Scientist: What is the starting design, and how does it sit? These are the sequences, each numbered sequentially, with no antibody numbering scheme.

Target, a NIPSNAP family protein from Micrococcales: MITCVVHYTIDPTELDAFEKFAREWIRLVTKHGGTHHGYFLPAEGASDQAEALFSFESLAAYEAYRERFGVDPEFIEADLIRDRSGCVIRYDRTFMRPLMQ

Starting nanobody: QVQLVESGGGLVQAGGSLRLSCAASGFTFPIESMGWYRQAPGKEREFVAAIRWSDGSAYYADSVKGRFTISRDNAKNTVYLQMNSLKPEDTAVYYCAVFVYDESYGLPFLYYWGQGTQVTVSS

The predicted pose of the binder on its target:
Amino acid sequence: MITCVVHYTIDPTELDAFEKFAREWIRLVTKHGGTHHGYFLPAEGASDQAEALFSFESLAAYEAYRERFGVDPEFIEADLIRDRSGCVIRYDRTFMRPLMQ
Amino acid sequence: QVQLVESGGGLVQAGGSLRLSCAASGFTFPIESMGWYRQAPGKEREFVAAIRWSDGSAYYADSVKGRFTISRDNAKNTVYLQMNSLKPEDTAVYYCAVFVYDESYGLPFLYYWGQGTQVTVSS
């Protein structure tokens, strides 16, 4: 089990678009063999930071999911929400070993 | 510095054919895929077709399957769209896009867009 931790810097004026993007991305991760632990949106403090966590059984399973980017119509449609709106300014990813309980 | 140059658009009668080309230059990052998107007046840009750069696997919107064929020439960084059996509903500005893996920290996947080429299908 490997967990992908995504740190987003978002445009606070485009939160509605970011939420639409996030809801679609939760569905796509789940459909393609991942477990999505949720998106975490600004509440108090910084207005432009968001986080997402999702897990795959292995890095190989993650790579199979990632190969759909830029070619699979459902992934493209979801990603165009982000691209059209500019709601994500930048992001990075870190793969971590989950410690649950 | 990244440039996408589309060509091959024009006016054609329904049932006709057009071939679009898009040449990409100025990249320092690997191309993940190239594709074609379209936007009709008053509508959002929609996906038409994409091709994975590594192996040439092609993907199509349902509305164009069986009529449009995407292909690539890796040596020229060029993508093509052969459009057959054109319908008035295919009338739009067609945009080429490249999807790149940005090795720079924080920007791993980017779309770069061309200026667009007009395709008009008369009934």
């Amino acid at each position: 089990m490997i967990t992908c931790v995504v740190h987003y810097t978002i445009d606070p004026t485009e939160l509605d678009a970011f939420e639409k993007f996030a809801r679609e991305w939760i569905r796509l991760v789940t459909k393609h063999g991942g477990t999505h632990h949720g998106y975490f949106l600004p509440a108090e403090g910084a207005s432009d930071q968001a986080e997402a966590l999702f897990s795959f059984e292995s890095l190989a399973a993650y790579e199979a999911y990632r190969e759909r980017f830029g070619v699979d119509p459902e992934f493209i449609e979801a990603d165009l929400i982000r691209d059209r709106s500019g709601c994500v300014i930048r992001y990075d990813r870190t793969f971590m070993r989950p410690l649950m309980q | 510095q990244v440039q996408l140059v589309e060509s091959g658009g024009g006016l054609v009668q329904a049932g006709g054919s057009l071939r679009l080309s898009c040449a990409a230059s100025g990249f320092t990052f690997p191309i993940e895929s190239m594709g074609w998107y379209r936007q009709a007046p008053g509508k959002e840009r929609e996906f038409v077709a994409a091709i994975r750069w590594s192996d040439g696997s092609a993907y199509y919107a349902d509305s164009v399957k069986g009529r449009f064929t995407i292909s690539r020439d890796n040596a020229k960084n060029t993508v093509y769209l052969q459009m057959n059996s054109l319908k008035p509903e295919d009338t739009a500005v067609y945009y080429c896009a490249v999807f790149v893996y940005d090795e720079s920290y924080g920007l791993p996947f980017l779309y770069y867009w061309g200026q667009g080429t007009q395709v008009t299908v008369s009934s």

Colleague: Structures and binding effects here are all predictions from computer models, not measurements. The nanobody's CDR3 loop reaches the target's strand around Tyr91 and helical residues including Arg66 and Phe69. CDR1 and CDR2 meet the target's Arg66 to Val71 stretch, while the framework covers its helical Pro73, Ile76 and Leu80.

Scientist: The first step changes binder Glu32→Lys in CDR1 and Phe109→Tyr in CDR3. Glu32 forms a salt bridge with target Arg66, and Phe109 rests against Arg66 and Phe69. What happens?

Colleague: Predicted binding is probably weaker, so neither is kept. Tyr109 retains those contacts and adds a hydrogen bond to Arg66, but Lys32 only grazes target Phe69. Losing the salt bridge may outweigh the new bond.

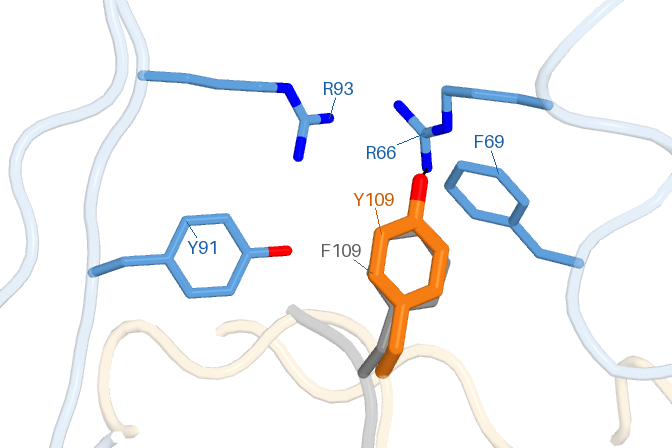
Phe109→Tyr beside target Arg66, Phe69, Tyr91 and Arg93, with the old side chain gray, the new one orange and target residues blue. Each close-up shows one of several predicted models, with close polar atoms joined by dashes; the text goes by what most predictions agree on, which may be fewer bonds.

Scientist: What about Gly106→Asp, Leu107→Met and Tyr111→Ile in CDR3? Gly106 makes a backbone hydrogen bond with target Tyr91, Leu107 touches Arg90, and Tyr111 lies against Asp79 and Asp83.

Colleague: The modelled interface deteriorates. The pose shifts, Asp106 and Met107 lean on Tyr91 without that bond, and Ile111 hardly reaches the helix. Losing backbone pairing and helix contact could both matter.

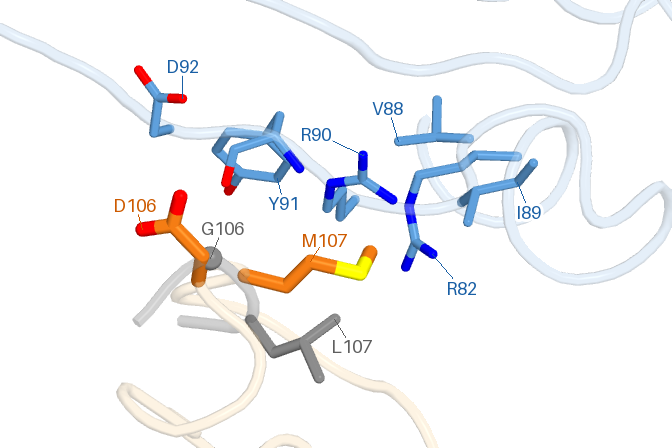
Leu107→Met and Gly106→Asp with target Arg82 and Val88 through Asp92.

Scientist: Binder Arg52, in CDR2, hydrogen-bonds to the backbone of target Glu67. How does Arg52→Trp fare?

Colleague: It brings a large predicted loss, with no reliable pose. A bulky, rigid ring presumably cannot replace arginine's flexible reach toward that backbone.

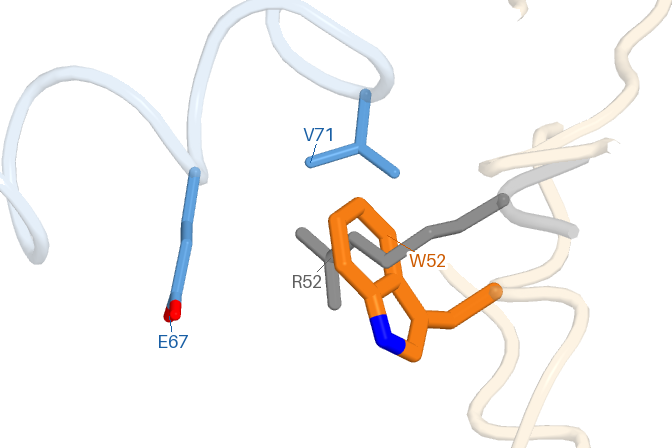
Arg52→Trp near target Glu67 and Val71.

Scientist: Suppose binder Phe109→Tyr comes with Tyr111→Thr, altering the contacts with target Arg66 and Phe69, and with Asp79 and Asp83?

Colleague: Predicted binding is much weaker, and the binder has no dependable placement. Tyr109 still docked in the earlier pairing, so the short threonine is suspect, though it isn't tested alone.

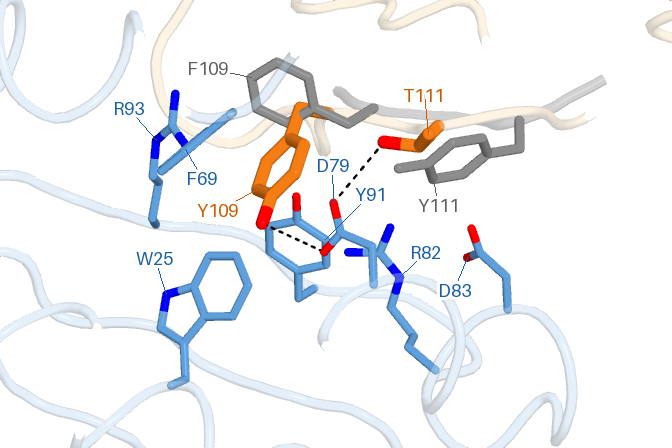
Phe109→Tyr and Tyr111→Thr with target residues including Phe69, Asp79, Asp83 and Tyr91.

Scientist: Next come Tyr105→Leu, Leu107→Phe and Tyr111→Arg in CDR3. Tyr105 has no lasting target contact, Leu107 touches target Arg90, and Tyr111 covers Asp79 and Asp83.

Colleague: The modelled interface improves, making this the best design so far. Phe107 spreads across target Ile89, Arg90 and Tyr91, and Arg111 forms a salt bridge with Asp79, despite the positive Arg82 nearby. Leu105 still makes no steady contact. Binder Phe47 also gains a backbone hydrogen bond to target Glu77, and binder Arg52 settles against Val71. Broader strand coverage and charge pairing are plausible causes, but the credit can't be divided.

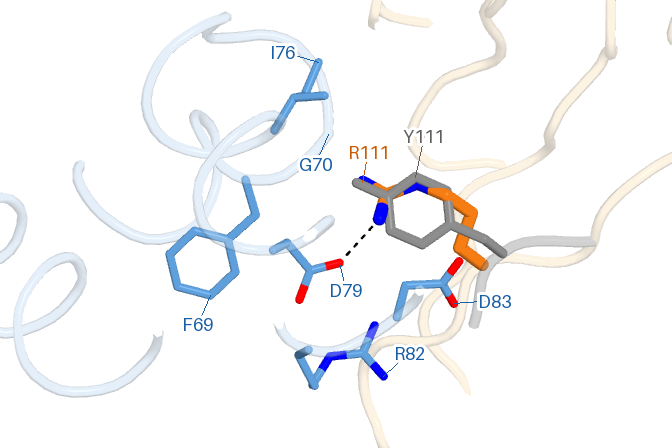
Tyr111→Arg among target residues including Asp79, Arg82 and Asp83.

Scientist: Building on that, what does Pro108→Leu do? This CDR3 proline sits against target Tyr91.

Colleague: Predicted binding is far weaker. Leucine still touches Tyr91, but the binder's Phe107 loses target Arg90 and its Phe47 loses the Glu77 bond. Proline restricts the backbone, so it probably holds the loop in a shape that fits.

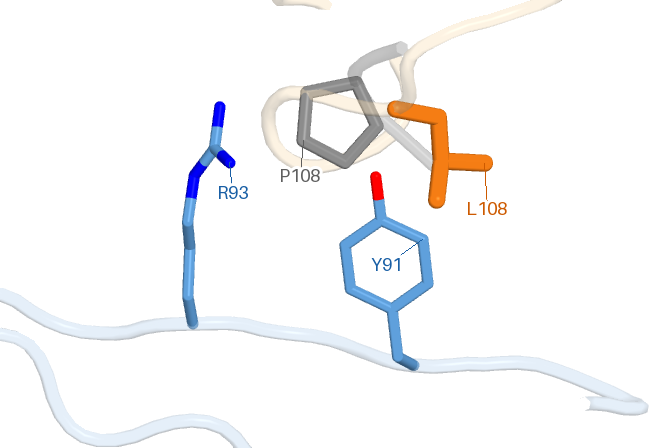
Pro108→Leu beside target Tyr91 and Arg93.

Scientist: And binder Phe107→Pro, Pro108→Phe and Phe109→Lys? Phe107 covers target Ile89 to Tyr91, and Pro108 touches Tyr91. Phe109 contacts Arg66, Phe69 and Arg93, with a backbone hydrogen bond to Tyr91.

Colleague: The modelled interface deteriorates sharply. Pro107 keeps only Tyr91, Phe108 just brushes it, and Lys109 holds no steady contact. Moving the proline may reshape the loop, and lysine seems ill suited to a site between two arginines.

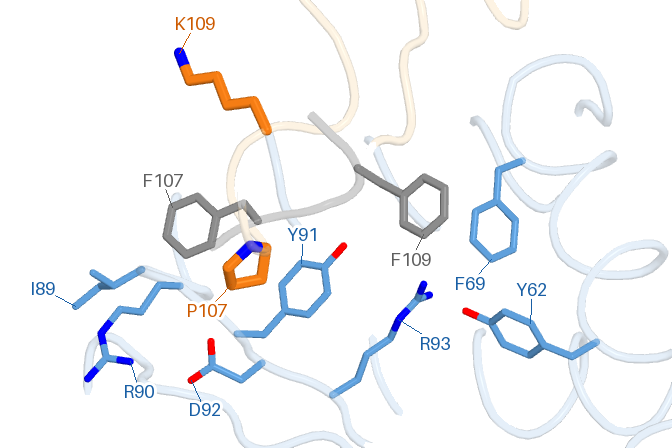
Phe107→Pro and Phe109→Lys with target Tyr62, Phe69 and Ile89 through Arg93.

Scientist: Take binder Arg52→Tyr with Phe109→Val. Arg52 now rests on target Val71, and Phe109 has those same contacts around Phe69.

Colleague: That gives a large predicted loss, and no trustworthy pose emerges. Either could be responsible: position 52 again receives a rigid ring, and valine is probably too short to span phenylalanine's site.

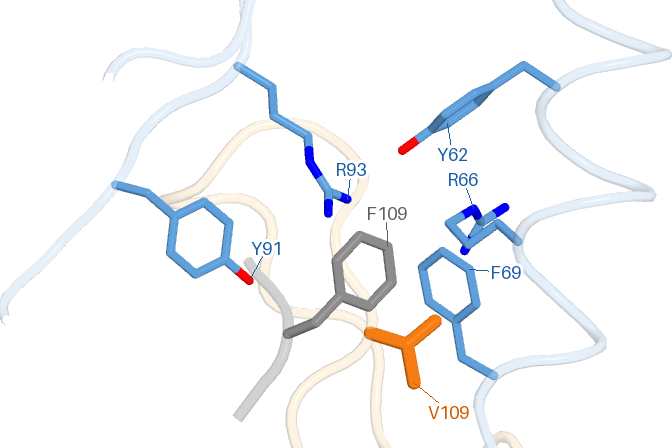
Phe109→Val amid target Tyr62, Arg66, Phe69, Tyr91 and Arg93.

Scientist: Ala50, in CDR2, also touches target Val71. What follows from Ala50→His?

Colleague: Much weaker predicted binding, with no settled pose. The space against this target loop likely fits a methyl group but not a larger, polar ring.

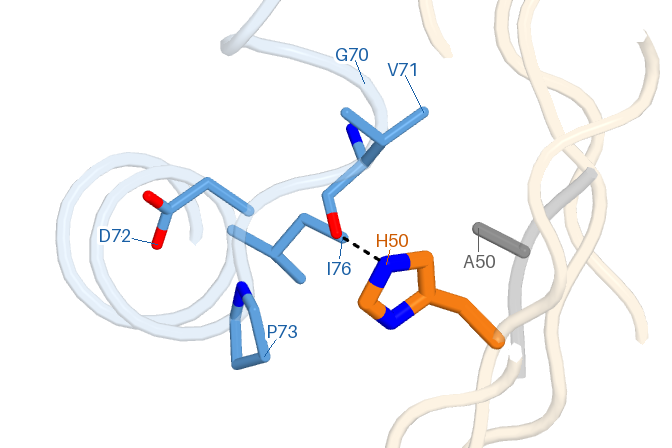
Ala50→His beside target Gly70 through Pro73 and Ile76.

Scientist: In the best design so far, binder Gly106 only skims target Tyr91 and Asp92. What about Gly106→Arg?

Colleague: It is a predicted gain, and it carries forward. Arg106 restores the backbone hydrogen bond with Tyr91, though binder Trp113 loses its bond to target Asp83. The new contact uses the main chain, so arginine may help by favoring a strand-like shape. Why this particular side chain suits is unclear.

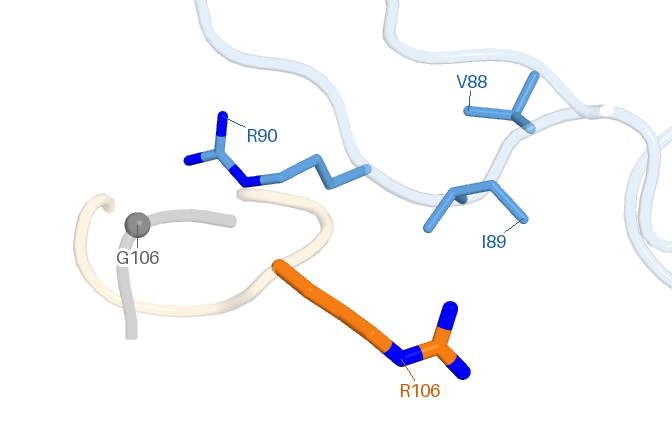
Gly106→Arg near target Val88, Ile89 and Arg90, with the old binder overlaid on the new pose.

Scientist: Now binder Ser33→Asn, Ile51→Tyr and Arg52→Met. Ser33 touches target Gly70 and hydrogen-bonds to its backbone. Ile51 scarcely meets Val71, while Arg52 rests on Val71 and bonds to the backbone of Glu67.

Colleague: The modelled interface deteriorates badly, leaving no credible pose. Methionine cannot donate arginine's hydrogen bond, and the other two larger residues may crowd the site. Their effects can't be separated.

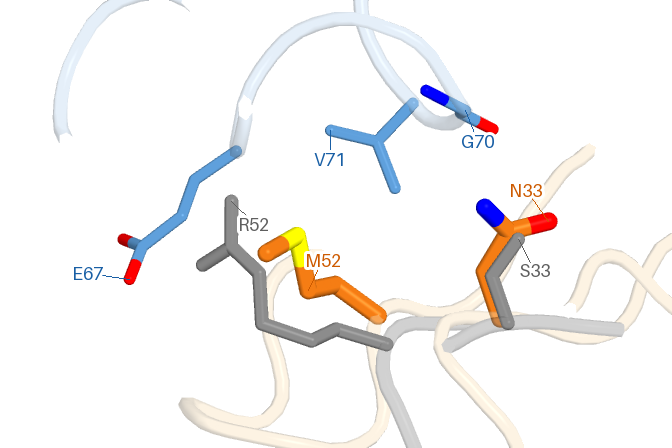
Ser33→Asn and Arg52→Met with target Glu67, Gly70 and Val71.

Scientist: How about binder Phe109→Trp alone, where phenylalanine contacts target Arg66, Phe69 and Arg93?

Colleague: Predicted binding is weaker. Tryptophan touches the same three residues, so the contacts don't explain it. Perhaps the larger ring fits less comfortably.

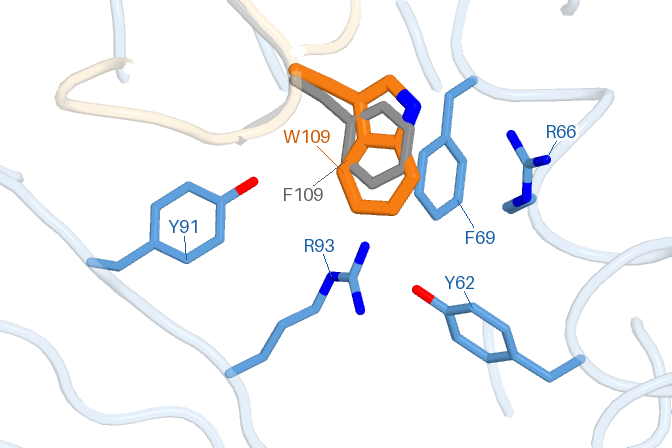
Phe109→Trp amid target Tyr62, Arg66, Phe69, Tyr91 and Arg93.

Scientist: Consider Phe99→Tyr, Arg106→Thr and Arg111→Ile in CDR3. Phe99 lies on target Phe69 and Gly70, Arg106 pairs with the backbone of Tyr91, and Arg111 makes its salt bridge with Asp79.

Colleague: The predicted loss is large. Tyr99 hydrogen-bonds to Asp79 but leaves Phe69, Thr106 loses the backbone pairing, and Ile111 touches Asp79 without a charge to offer. Binder Trp113 regains its bond to target Asp83, but binder residues 52, 107 and 109 each shed a contact. The new hydrogen bonds apparently don't cover those losses.

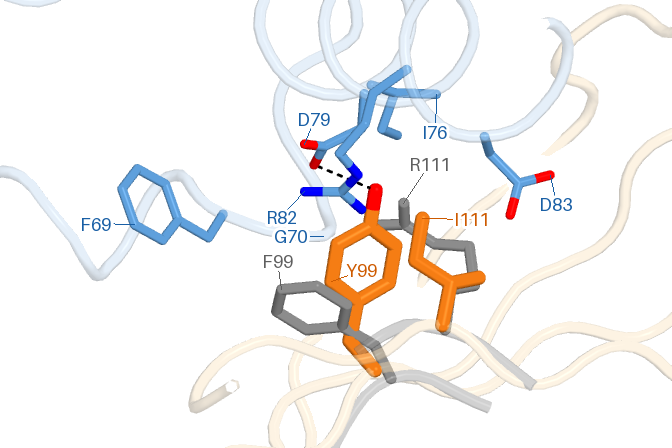
Phe99→Tyr and Arg111→Ile with target residues including Phe69, Gly70 and Asp79.

Scientist: What of Tyr59→Phe in CDR2 and Tyr101→Phe in CDR3? Tyr59 rests on target Val71, and Tyr101 makes only glancing contact with Arg93.

Colleague: Predicted binding is stronger, so both join the best design so far. Phe59 stays on Val71, and Phe101 now lies against Arg93. Dropping the hydroxyls may let the rings sit closer, though neither change is tested separately.

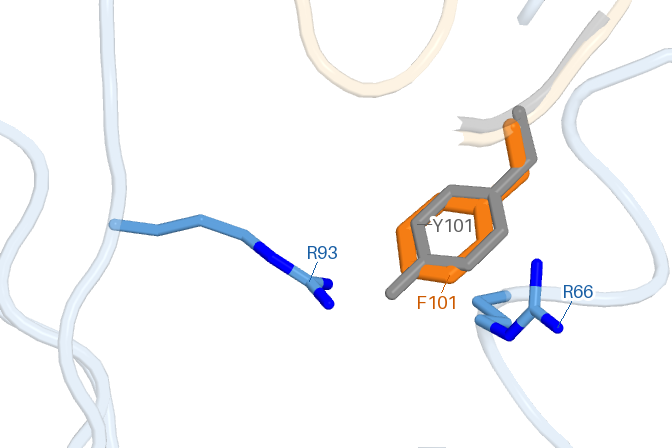
Tyr101→Phe near target Arg66 and Arg93.

Scientist: Then binder Arg106→Glu with Pro108→Phe? Arg106 has its backbone bond to target Tyr91, and Pro108 sits against that tyrosine.

Colleague: The modelled interface deteriorates greatly. Glu106 forms a salt bridge with target Arg90, and Phe108 touches Tyr91 and Arg93, with a backbone bond to Tyr91. However, the pairing at 106 goes, binder Phe101 and Glu103 lose their hold on Arg93, and binder Ser33 packs less against target Gly70. Removing the proline may again disturb the loop.

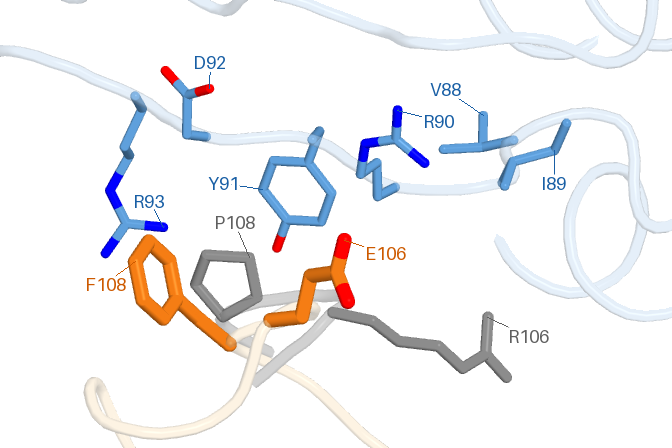
Pro108→Phe and Arg106→Glu along target Val88 through Arg93.

Scientist: And binder Ile51→Leu, Phe59→Gly and Phe109→Gln? Ile51 grazes target Val71, Phe59 rests on it, and Phe109 contacts Arg66, Phe69 and Arg93.

Colleague: Predicted binding falls a long way. Leu51 and Gly59 hardly touch Val71, and Gln109 only brushes Arg66 and Phe69. Binder Arg52 gains contact with target Glu67, and Arg111 a salt bridge with Asp83, but the binder's Phe99 loses Phe69, Phe101 loses Arg93 and Arg106 loses its backbone bond. Removing two aromatic rings likely costs too much packing.

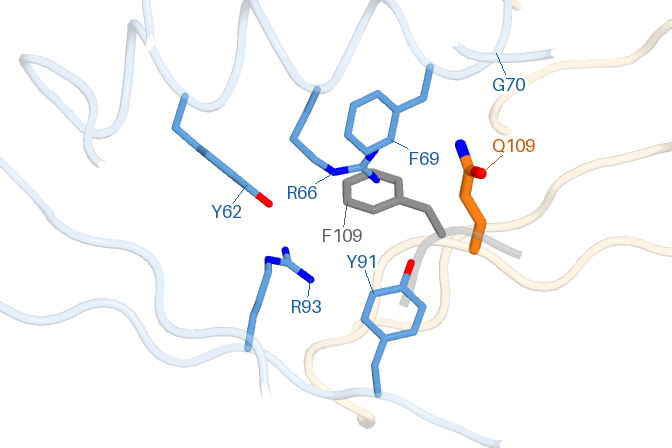
Phe109→Gln among target residues including Arg66, Phe69 and Arg93.

Scientist: Which design comes out best overall?

Colleague: The one carrying Tyr59→Phe, Tyr101→Phe, Tyr105→Leu, Gly106→Arg, Leu107→Phe and Tyr111→Arg. Its predicted binding is far stronger than the start's, and its interface is modelled with confidence.

Final nanobody: QVQLVESGGGLVQAGGSLRLSCAASGFTFPIESMGWYRQAPGKEREFVAAIRWSDGSAFYADSVKGRFTISRDNAKNTVYLQMNSLKPEDTAVYYCAVFVFDESLRFPFLRYWGQGTQVTVSS

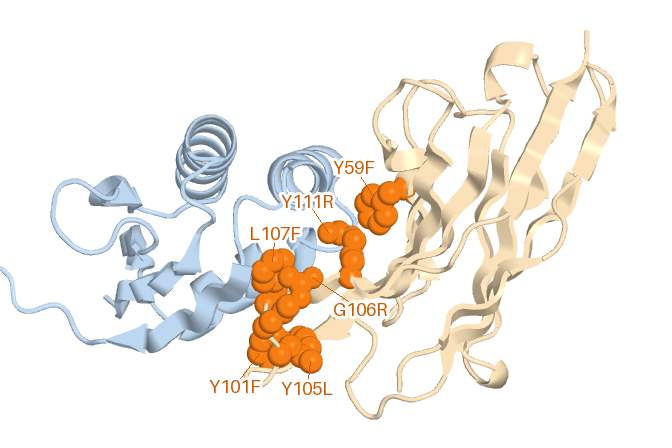
The whole final complex, with the target pale blue, the binder pale orange and side chains that differ from the start as orange spheres.

Scientist: So what does this target want from a binder?

Colleague: The predictions favor a CDR3 fitted along the target's Tyr91 strand, with Arg106 pairing backbones, Phe107 covering the strand and Pro108 probably holding the shape. They favor phenylalanines at binder positions 99, 101 and 109, against target Phe69, Arg66 and Arg93. Opposite charges match up around these: binder Glu32 with target Arg66, Glu44 with Arg84, Glu103 with Arg93, and Arg111 with Asp79. Target Val71 is met by the binder's small Ala50, long Arg52 and aromatic Phe59, while framework Tyr37, Phe47 and Trp113 cover the target's hydrophobic helix face.

Single changes argue against bulk at binder positions 50 and 52, leucine at 108 and tryptophan at 109. Combined changes also caution, less directly, against acids at 106, shorter uncharged residues at 111 and giving up the ring at 109. An extra hydrogen bond or salt bridge does not ensure a predicted gain when established contacts are lost.